# Reading a nanobody interface, swap by swap

The target is a DUF1499 domain-containing protein from Alphaproteobacteria.

Target sequence: MTDFLDFQTLKRPPKPNTALIAPEGFTPLEAPDAAPPVLPFPPAETFARLISLIESRRDWKLVAADGATGRLRFIAVTKLLRFKDDIDVTILPVDGAPGHSTFAAYSRSRVGYSDLGTNRKRLDGLSAALSLP

Starting nanobody, numbered sequentially rather than by an antibody scheme: EVQLLESGGGLVQPGGSLRLSCAASGFTISDNATYWVRQAPGKGPEWVSTISKSLSSSYYADSVKGRFTISRDNSKNTLYLQMNSLRAEDTAVYYCAKPPDTDDPFFFVYRGQGTLVTVSS

Computed backbone of the complex, before any changes:
């Protein structure tokens, strides 16, 4: 099953249980919560680094990955209540900078009204980890 | 203790082939994404290839795609890199690596001592 998120048509629920990081214009129907960083690696390398990061964590499970389009989805399971959050990421090139990359990421809870900032904290952590050399 | 030991390097002519091995101990190779990095003389490290644990998918740097193949043998706890159609620019010390476990407050990549590949006439 390879139904990756389409960021171009993304609409967020009216609940405080999602987080969105995306470049300007990449999510035309929603304002992102933050802009992504420019990463010092080509898209293929950033994608592989993300795979490694996801698979280094026991609480994250890689569900689908397509290196040719730079898209992947993973599930994060909270420790105590075992709630599941879905995270979709697309790794993107940076125009004019082939040794660099960036991304769009959407993290959202399957249940409940509020995530108490969990999805945003996850995306901020992901952004920081991918920026490390 | 996590340990990685690379072997199989050597001198080879352009167009030749080599197979690198990375014997792992202190962790189970099938429970981790694992990868190859190389460092040519006078240059910084360059990512070569990664194999995922859960999807068994392989990813390659553009410079080696179509020529190199990453694989693993879970019964031997060993990672491999098959290198075909070797070129002079493939000359480097090759390292296998794994990311650290999560919850480690000090982010650290484990790698071995490396194995030298020299591609020369």
């Amino acid at each position: 099953m390879t139904d990756f998120l389409d960021f171009q048509t993304l609409k967020r629920p009216p609940k405080p249980n999602t987080a969105l990081i995306a470049p300007e214009g990449f999510t035309p129907l929603e304002a992102p919560d933050a802009a992504p960083p420019v990463l010092p690696f080509p898209p293929a390398e950033t994608f592989a680094r993300l795979i490694s990061l996801i698979e280094s964590r026991r609480d994250w499970k890689l569900v689908a990955a397509d290196g040719a389009t730079g898209r992947l989805r993973f599930i994060a399971v909270t420790k105590l209540l075992r709630f599941k959050d879905d995270i979709d990421v697309t790794i993107l090139p940076v125009d004019g900078a082939p040794g660099h990359s960036t991304f769009a990421a959407y993290s959202r809870s399957r249940v409940g009204y509020s995530d108490l900032g969990t999805n945003r904290k996850r995306l901020d952590g992901l952004s920081a980890a991918l920026s490390l050399p | 203790e996590v340990q990685l030991l690379e072997s199989g390097g050597g001198l080879v002519q352009p167009g030749g082939s080599l197979r690198l091995s990375c014997a792992a101990s202190g962790f189970t190779i099938s429970d981790n994404a694992t990868y190859w990095v190389r460092q040519a003389p006078g240059k910084g490290p360059e990512w070569v290839s990664t194999i995922s644990k859960s999807l068994s998918s392989s990813y390659y740097a553009d410079s080696v795609k179509g020529r190199f193949t990453i694989s693993r043998d879970n019964s031997k706890n060993t990672l491999y890199l098959q290198m075909n159609s070797l070129r002079a620019e493939d000359t480097a010390v090759y390292y296998c690596a794994k990311p650290p476990d999560t919850d480690d407050p000090f982010f650290f990549v484990y790698r071995g001592q490396g194995t030298l590949v020299t591609v020369s006439s």

Every structure and every effect on binding here is computed, not measured.

## 1. S54->F

A colleague expects S54->F to weaken binding relative to the starting design, our baseline; does the prediction agree? Yes, it does. This CDR2 serine hydrogen-bonds to target E55 through both backbone and side chain. Phenylalanine lacks the hydroxyl, which may explain why the mutant has no reliable pose.

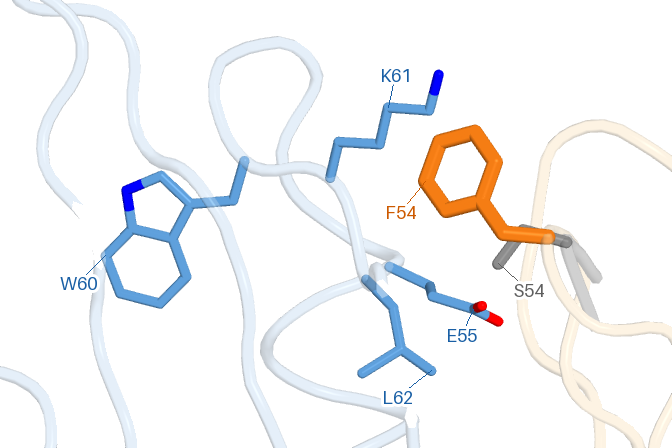
S54->F near target E55 and L62, with the old side chain gray, the new one orange and target residues blue. In every panel, a dashed line is a polar contact in that particular model; the text counts only contacts that most of the models share.

## 2. S54->I

Would you class S54->I as enhancing, reducing or neutral for predicted affinity? Strongly reducing. Isoleucine also cannot make the side-chain bond to target E55, and no convincing complex emerges. Both swaps suggest that this position suits a small polar residue.

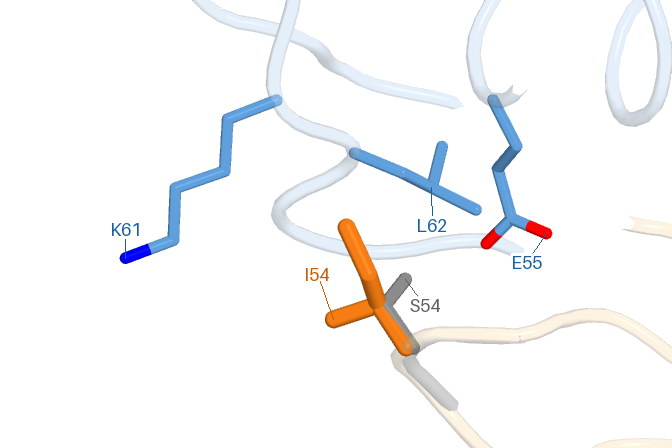
S54->I beside target E55, K61 and L62.

## 3. Y59->D and P99->N

After Y59->D and P99->N, is the binder predicted to attach better? No, far less well. In the baseline, binder Y59 rests against target F47 and I51, while P99 in CDR3 meets target S52 and S56. Polar replacements plausibly cover this helix poorly, but the mutant's placement is uncertain and neither swap is isolated.

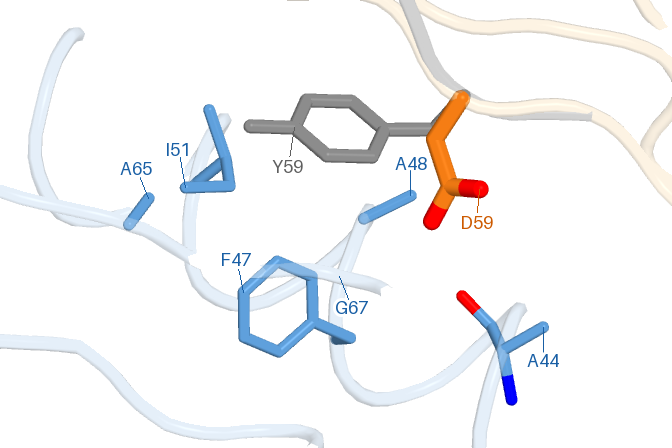
Y59->D laid onto the baseline pose, near target F47 and I51.

## 4. Y35->F and D103->K

Would Y35->F with D103->K be expected to raise or lower binding? Neither; it likely stays about the same. Binder residue 35, in CDR1, only grazes target S52 with either ring. In CDR3, lysine forfeits the salt bridge from D103 to target K79 and finds no steady partner, so that bridge seems dispensable here. The baseline stands.

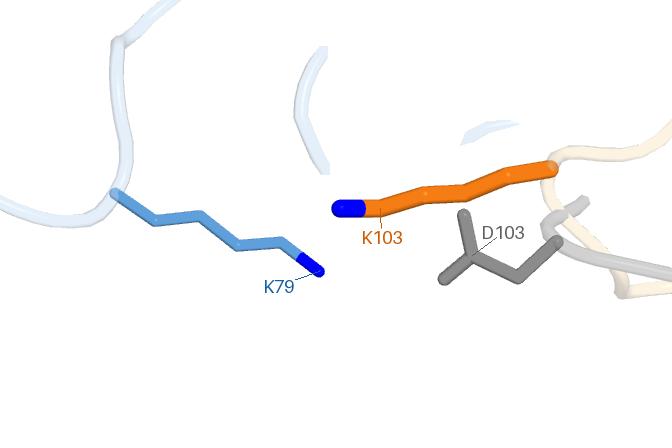
D103->K beside target K79.

## 5. S52->K and L55->N

How does predicted affinity change with S52->K and L55->N? It falls steeply, leaving no trustworthy pose. In the baseline's CDR2, L55 nestles against target L62, A64 and A65, while S52 brushes target I51 and E55. Asparagine may suit that nonpolar patch badly, and lysine may crowd the helix.

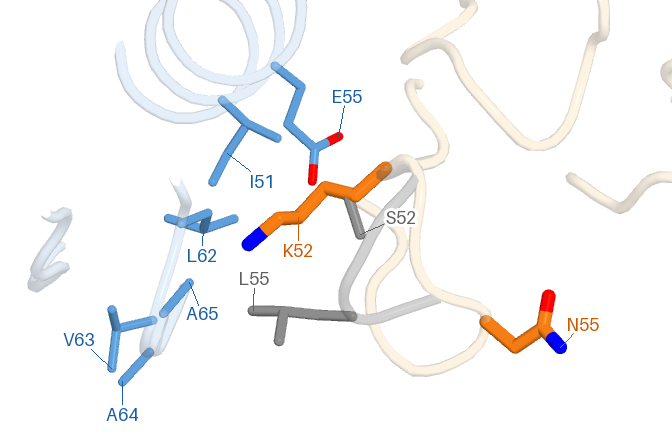
L55->N and S52->K laid onto the baseline pose, near target I51, E55 and L62.

## 6. D31->R and K53->D

Suppose a colleague says D31->R with K53->D binds more poorly; do the predictions concur? Yes, by a wide margin. Binder K53 packs against target E55 and hydrogen-bonds with it, while D31 in CDR1 only skims it. Aspartate at 53 could repel that glutamate, though two swaps and no dependable pose leave the cause open.

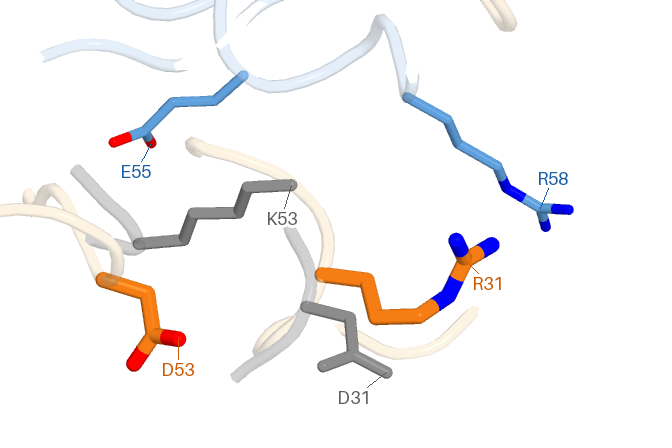
K53->D and D31->R beside target E55 and R58.

## 7. L55->Y and Y59->F

Is L55->Y with Y59->F enhancing, reducing or neutral? Sharply reducing for computed affinity, with no settled pose. Tyrosine may be too bulky for leucine's place against target L62, A64 and A65. Phenylalanine keeps the ring that meets target F47 and I51 in the baseline, but the missing hydroxyl could matter too.

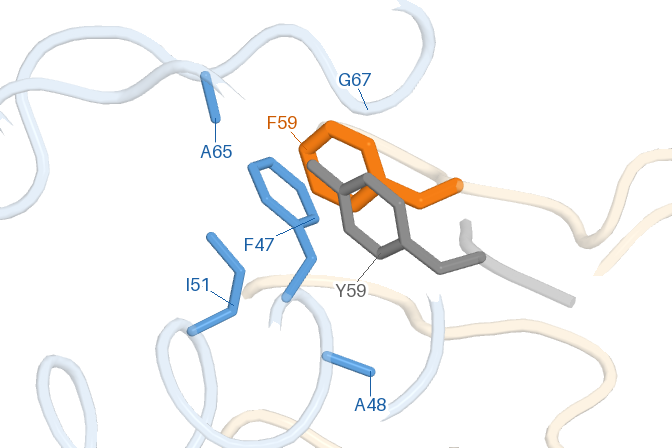
Y59->F near target F47, I51 and G67.

## 8. S52->K and Y59->Q

Does the modelled binder hold on better after S52->K and Y59->Q? No, much less well, and it cannot be placed reliably. Glutamine removes the aromatic face that covers target F47 and I51, while lysine again adds length beside the same helix. Either could account for the loss.

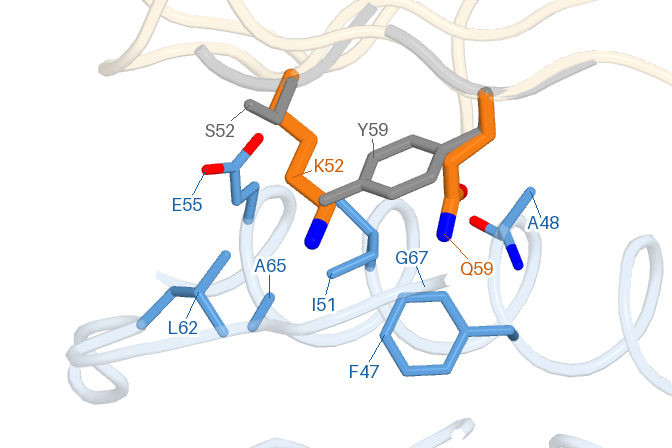
Y59->Q and S52->K laid onto the baseline pose, near target F47, I51 and E55.

## 9. S52->N and D103->W

Should we expect S52->N with D103->W to raise or lower binding? Lower it greatly, most likely. Asparagine enlarges a side chain close to target I51 and E55, and tryptophan replaces the partner of target K79 with a large neutral ring. Without a credible pose, crowding is only a guess.

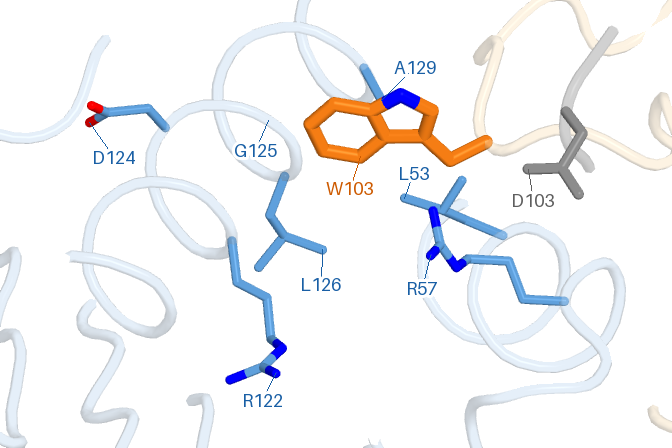
D103->W laid onto the baseline pose, near target L53, R57 and A129.

## 10. K53->G and D103->Y

What happens to predicted affinity with K53->G and D103->Y? It rises greatly, and this mutant becomes the baseline. Glycine keeps the backbone hydrogen bond to target E55 while shedding lysine's other contacts. Binder A33 now packs against that glutamate and bonds to it through its backbone, perhaps because glycine makes room. Meanwhile, binder Y103 trades the salt bridge for nonpolar contact with target L53 and A129. Either swap could contribute.

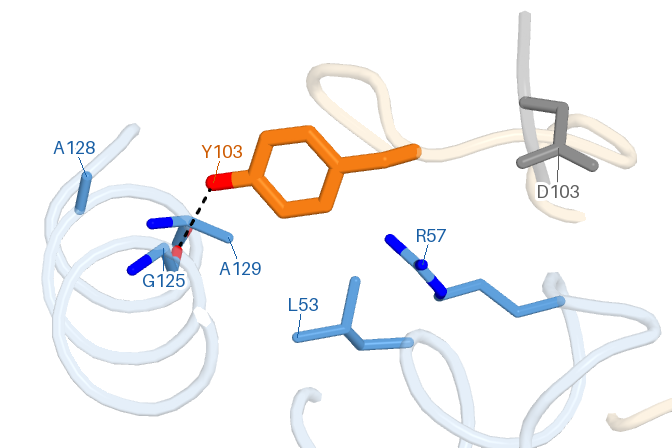
D103->Y near target L53 and A129, with the old binder laid onto the new pose.

## 11. N32->Y and Y103->D

A colleague thinks N32->Y with Y103->D binds more poorly than the baseline; would you agree? No, it is predicted to bind more strongly, and both swaps carry forward. Binder residue 32, in CDR1, still only grazes target E55. The restored aspartate gives up packing against target L53 and A129 and sits near the like-charged target D59. Binder L55 gains contact with target V63, but the contacts hardly explain the improvement.

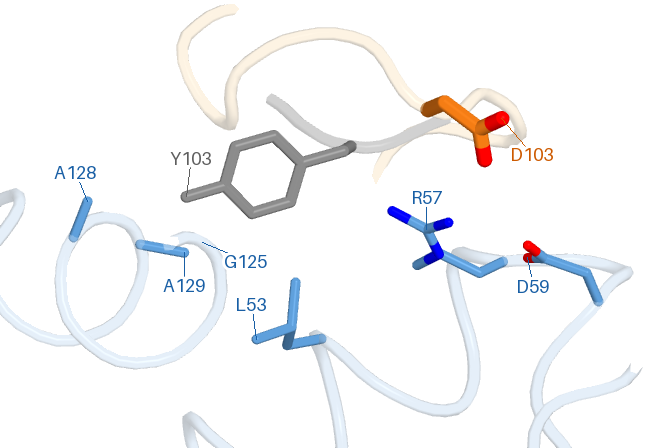
Y103->D near target L53, D59 and A129.

## 12. P99->Y

Where does P99->Y belong: enhancing, reducing or neutral? It strongly enhances predicted affinity and joins the baseline. Tyrosine retains proline's contacts with target S52 and S56 and also reaches target L53, while binder D103 regains its salt bridge to target K79. The broad ring probably covers the helix better, and losing proline may let CDR3 settle differently.

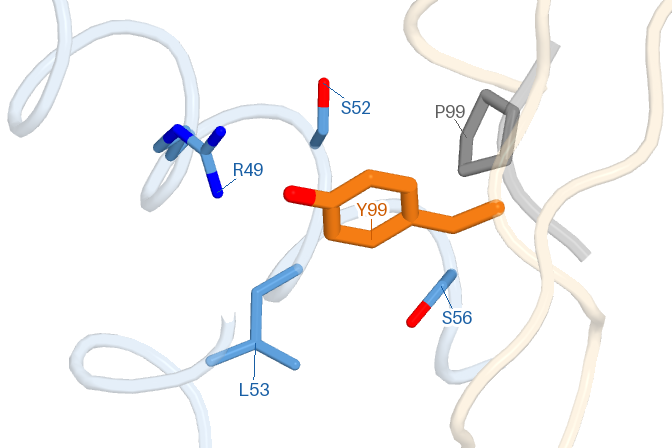
P99->Y beside target S52, L53 and S56.

## 13. S52->E and Y99->R

Is attachment predicted to improve after S52->E and Y99->R? No, it becomes far weaker. Binder E52 now presses against target I51 and L62, and R99 touches the same helix residues as tyrosine. Elsewhere, binder L55 loses its packing with target A65, and binder D103 with target R57. The new charges may sit poorly against nonpolar residues and shift both loops.

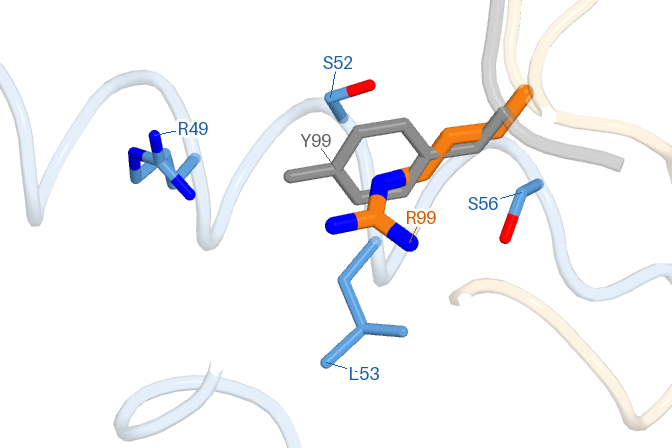
Y99->R near target R49, S52, L53 and S56.

## 14. S52->R and G53->Y

Which way would S52->R with G53->Y be expected to move binding? Far down, most likely. In the baseline, binder S52 lightly touches target I51 and E55, and the G53 backbone bonds to that glutamate. Two large side chains could block this close approach, although no reliable pose shows it.

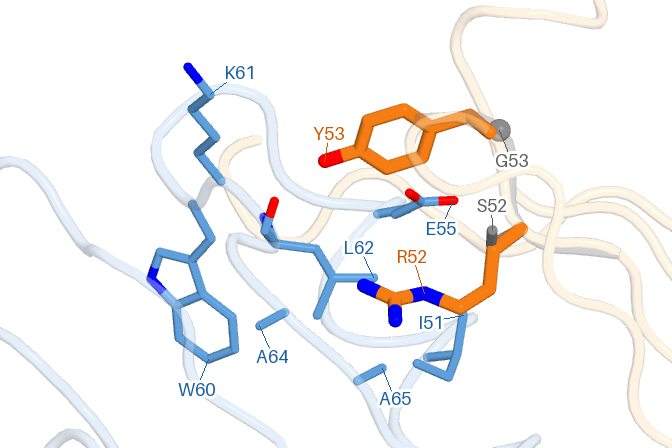
S52->R and G53->Y laid onto the baseline pose, near target I51, E55 and L62.

## 15. S52->K

How does predicted affinity respond to S52->K alone? It drops sharply, with no convincing complex. Serine's faint contact with target I51 and E55 apparently does not mean spare room. Every mutant enlarging this residue fares badly whatever its charge, which points to size, though only lysine is tested alone.

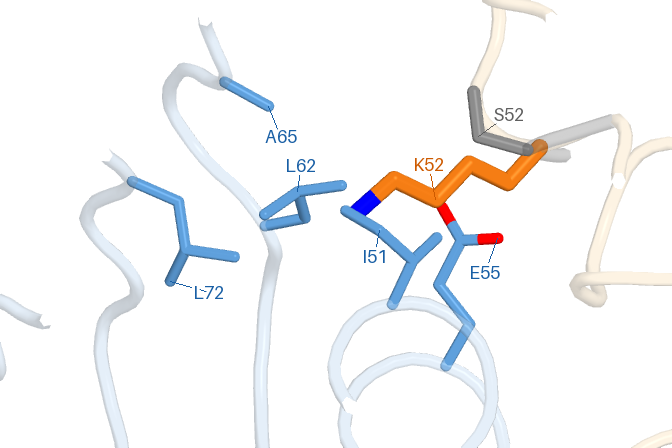
S52->K laid onto the baseline pose, near target I51, E55 and L62.

## 16. A33->K and Y35->T

Would you side with a colleague who expects weaker binding from A33->K with Y35->T? The prediction does: far weaker, with no dependable pose. Binder A33 fits against target I51, S52 and E55, where lysine probably lacks space. Threonine also removes a ring that brushes target S52, so the blame may be shared.

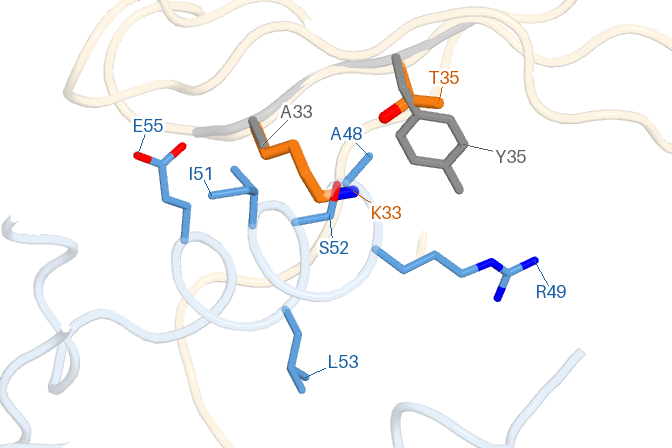
A33->K and Y35->T laid onto the baseline pose, near target I51, S52 and E55.

## What does this target want from a binder?

The best design is mutant 12, which carries N32->Y, K53->G and P99->Y and is predicted to bind far better than the start.

Its sequence: EVQLLESGGGLVQPGGSLRLSCAASGFTISDYATYWVRQAPGKGPEWVSTISGSLSSSYYADSVKGRFTISRDNSKNTLYLQMNSLRAEDTAVYYCAKYPDTDDPFFFVYRGQGTLVTVSS

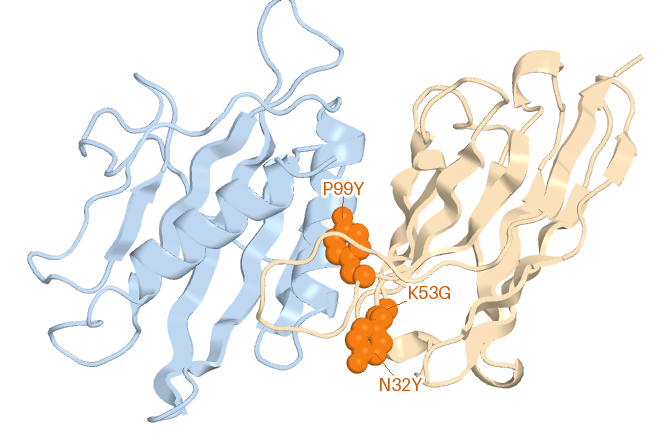
The whole final complex, with the target pale blue, the binder pale orange and side chains that differ from the start as orange spheres.

The predictions favor small binder residues around target E55: A33, G53 and S54 bond to it through their backbones, S54 adds its hydroxyl, and S52 stays compact alongside.

They also favor nonpolar surfaces around that polar centre. Binder Y99 covers target S52, L53 and S56; binder L55 meets target L62, A64 and A65; and binder Y59 lies against target F47 and G67. Framework W47, on target A44, E45 and A48, and CDR3 F107, on target L132, add packing that no swap tests. Binder D103 pairs with target R57 and K79, though its position seems more tolerant.

What the predictions discourage is bulk at binder position 52 and large hydrophobic residues at 54. Less certainly, because the evidence comes from paired swaps, they also argue against enlarging A33, putting charge at 99, or replacing L55 or Y59.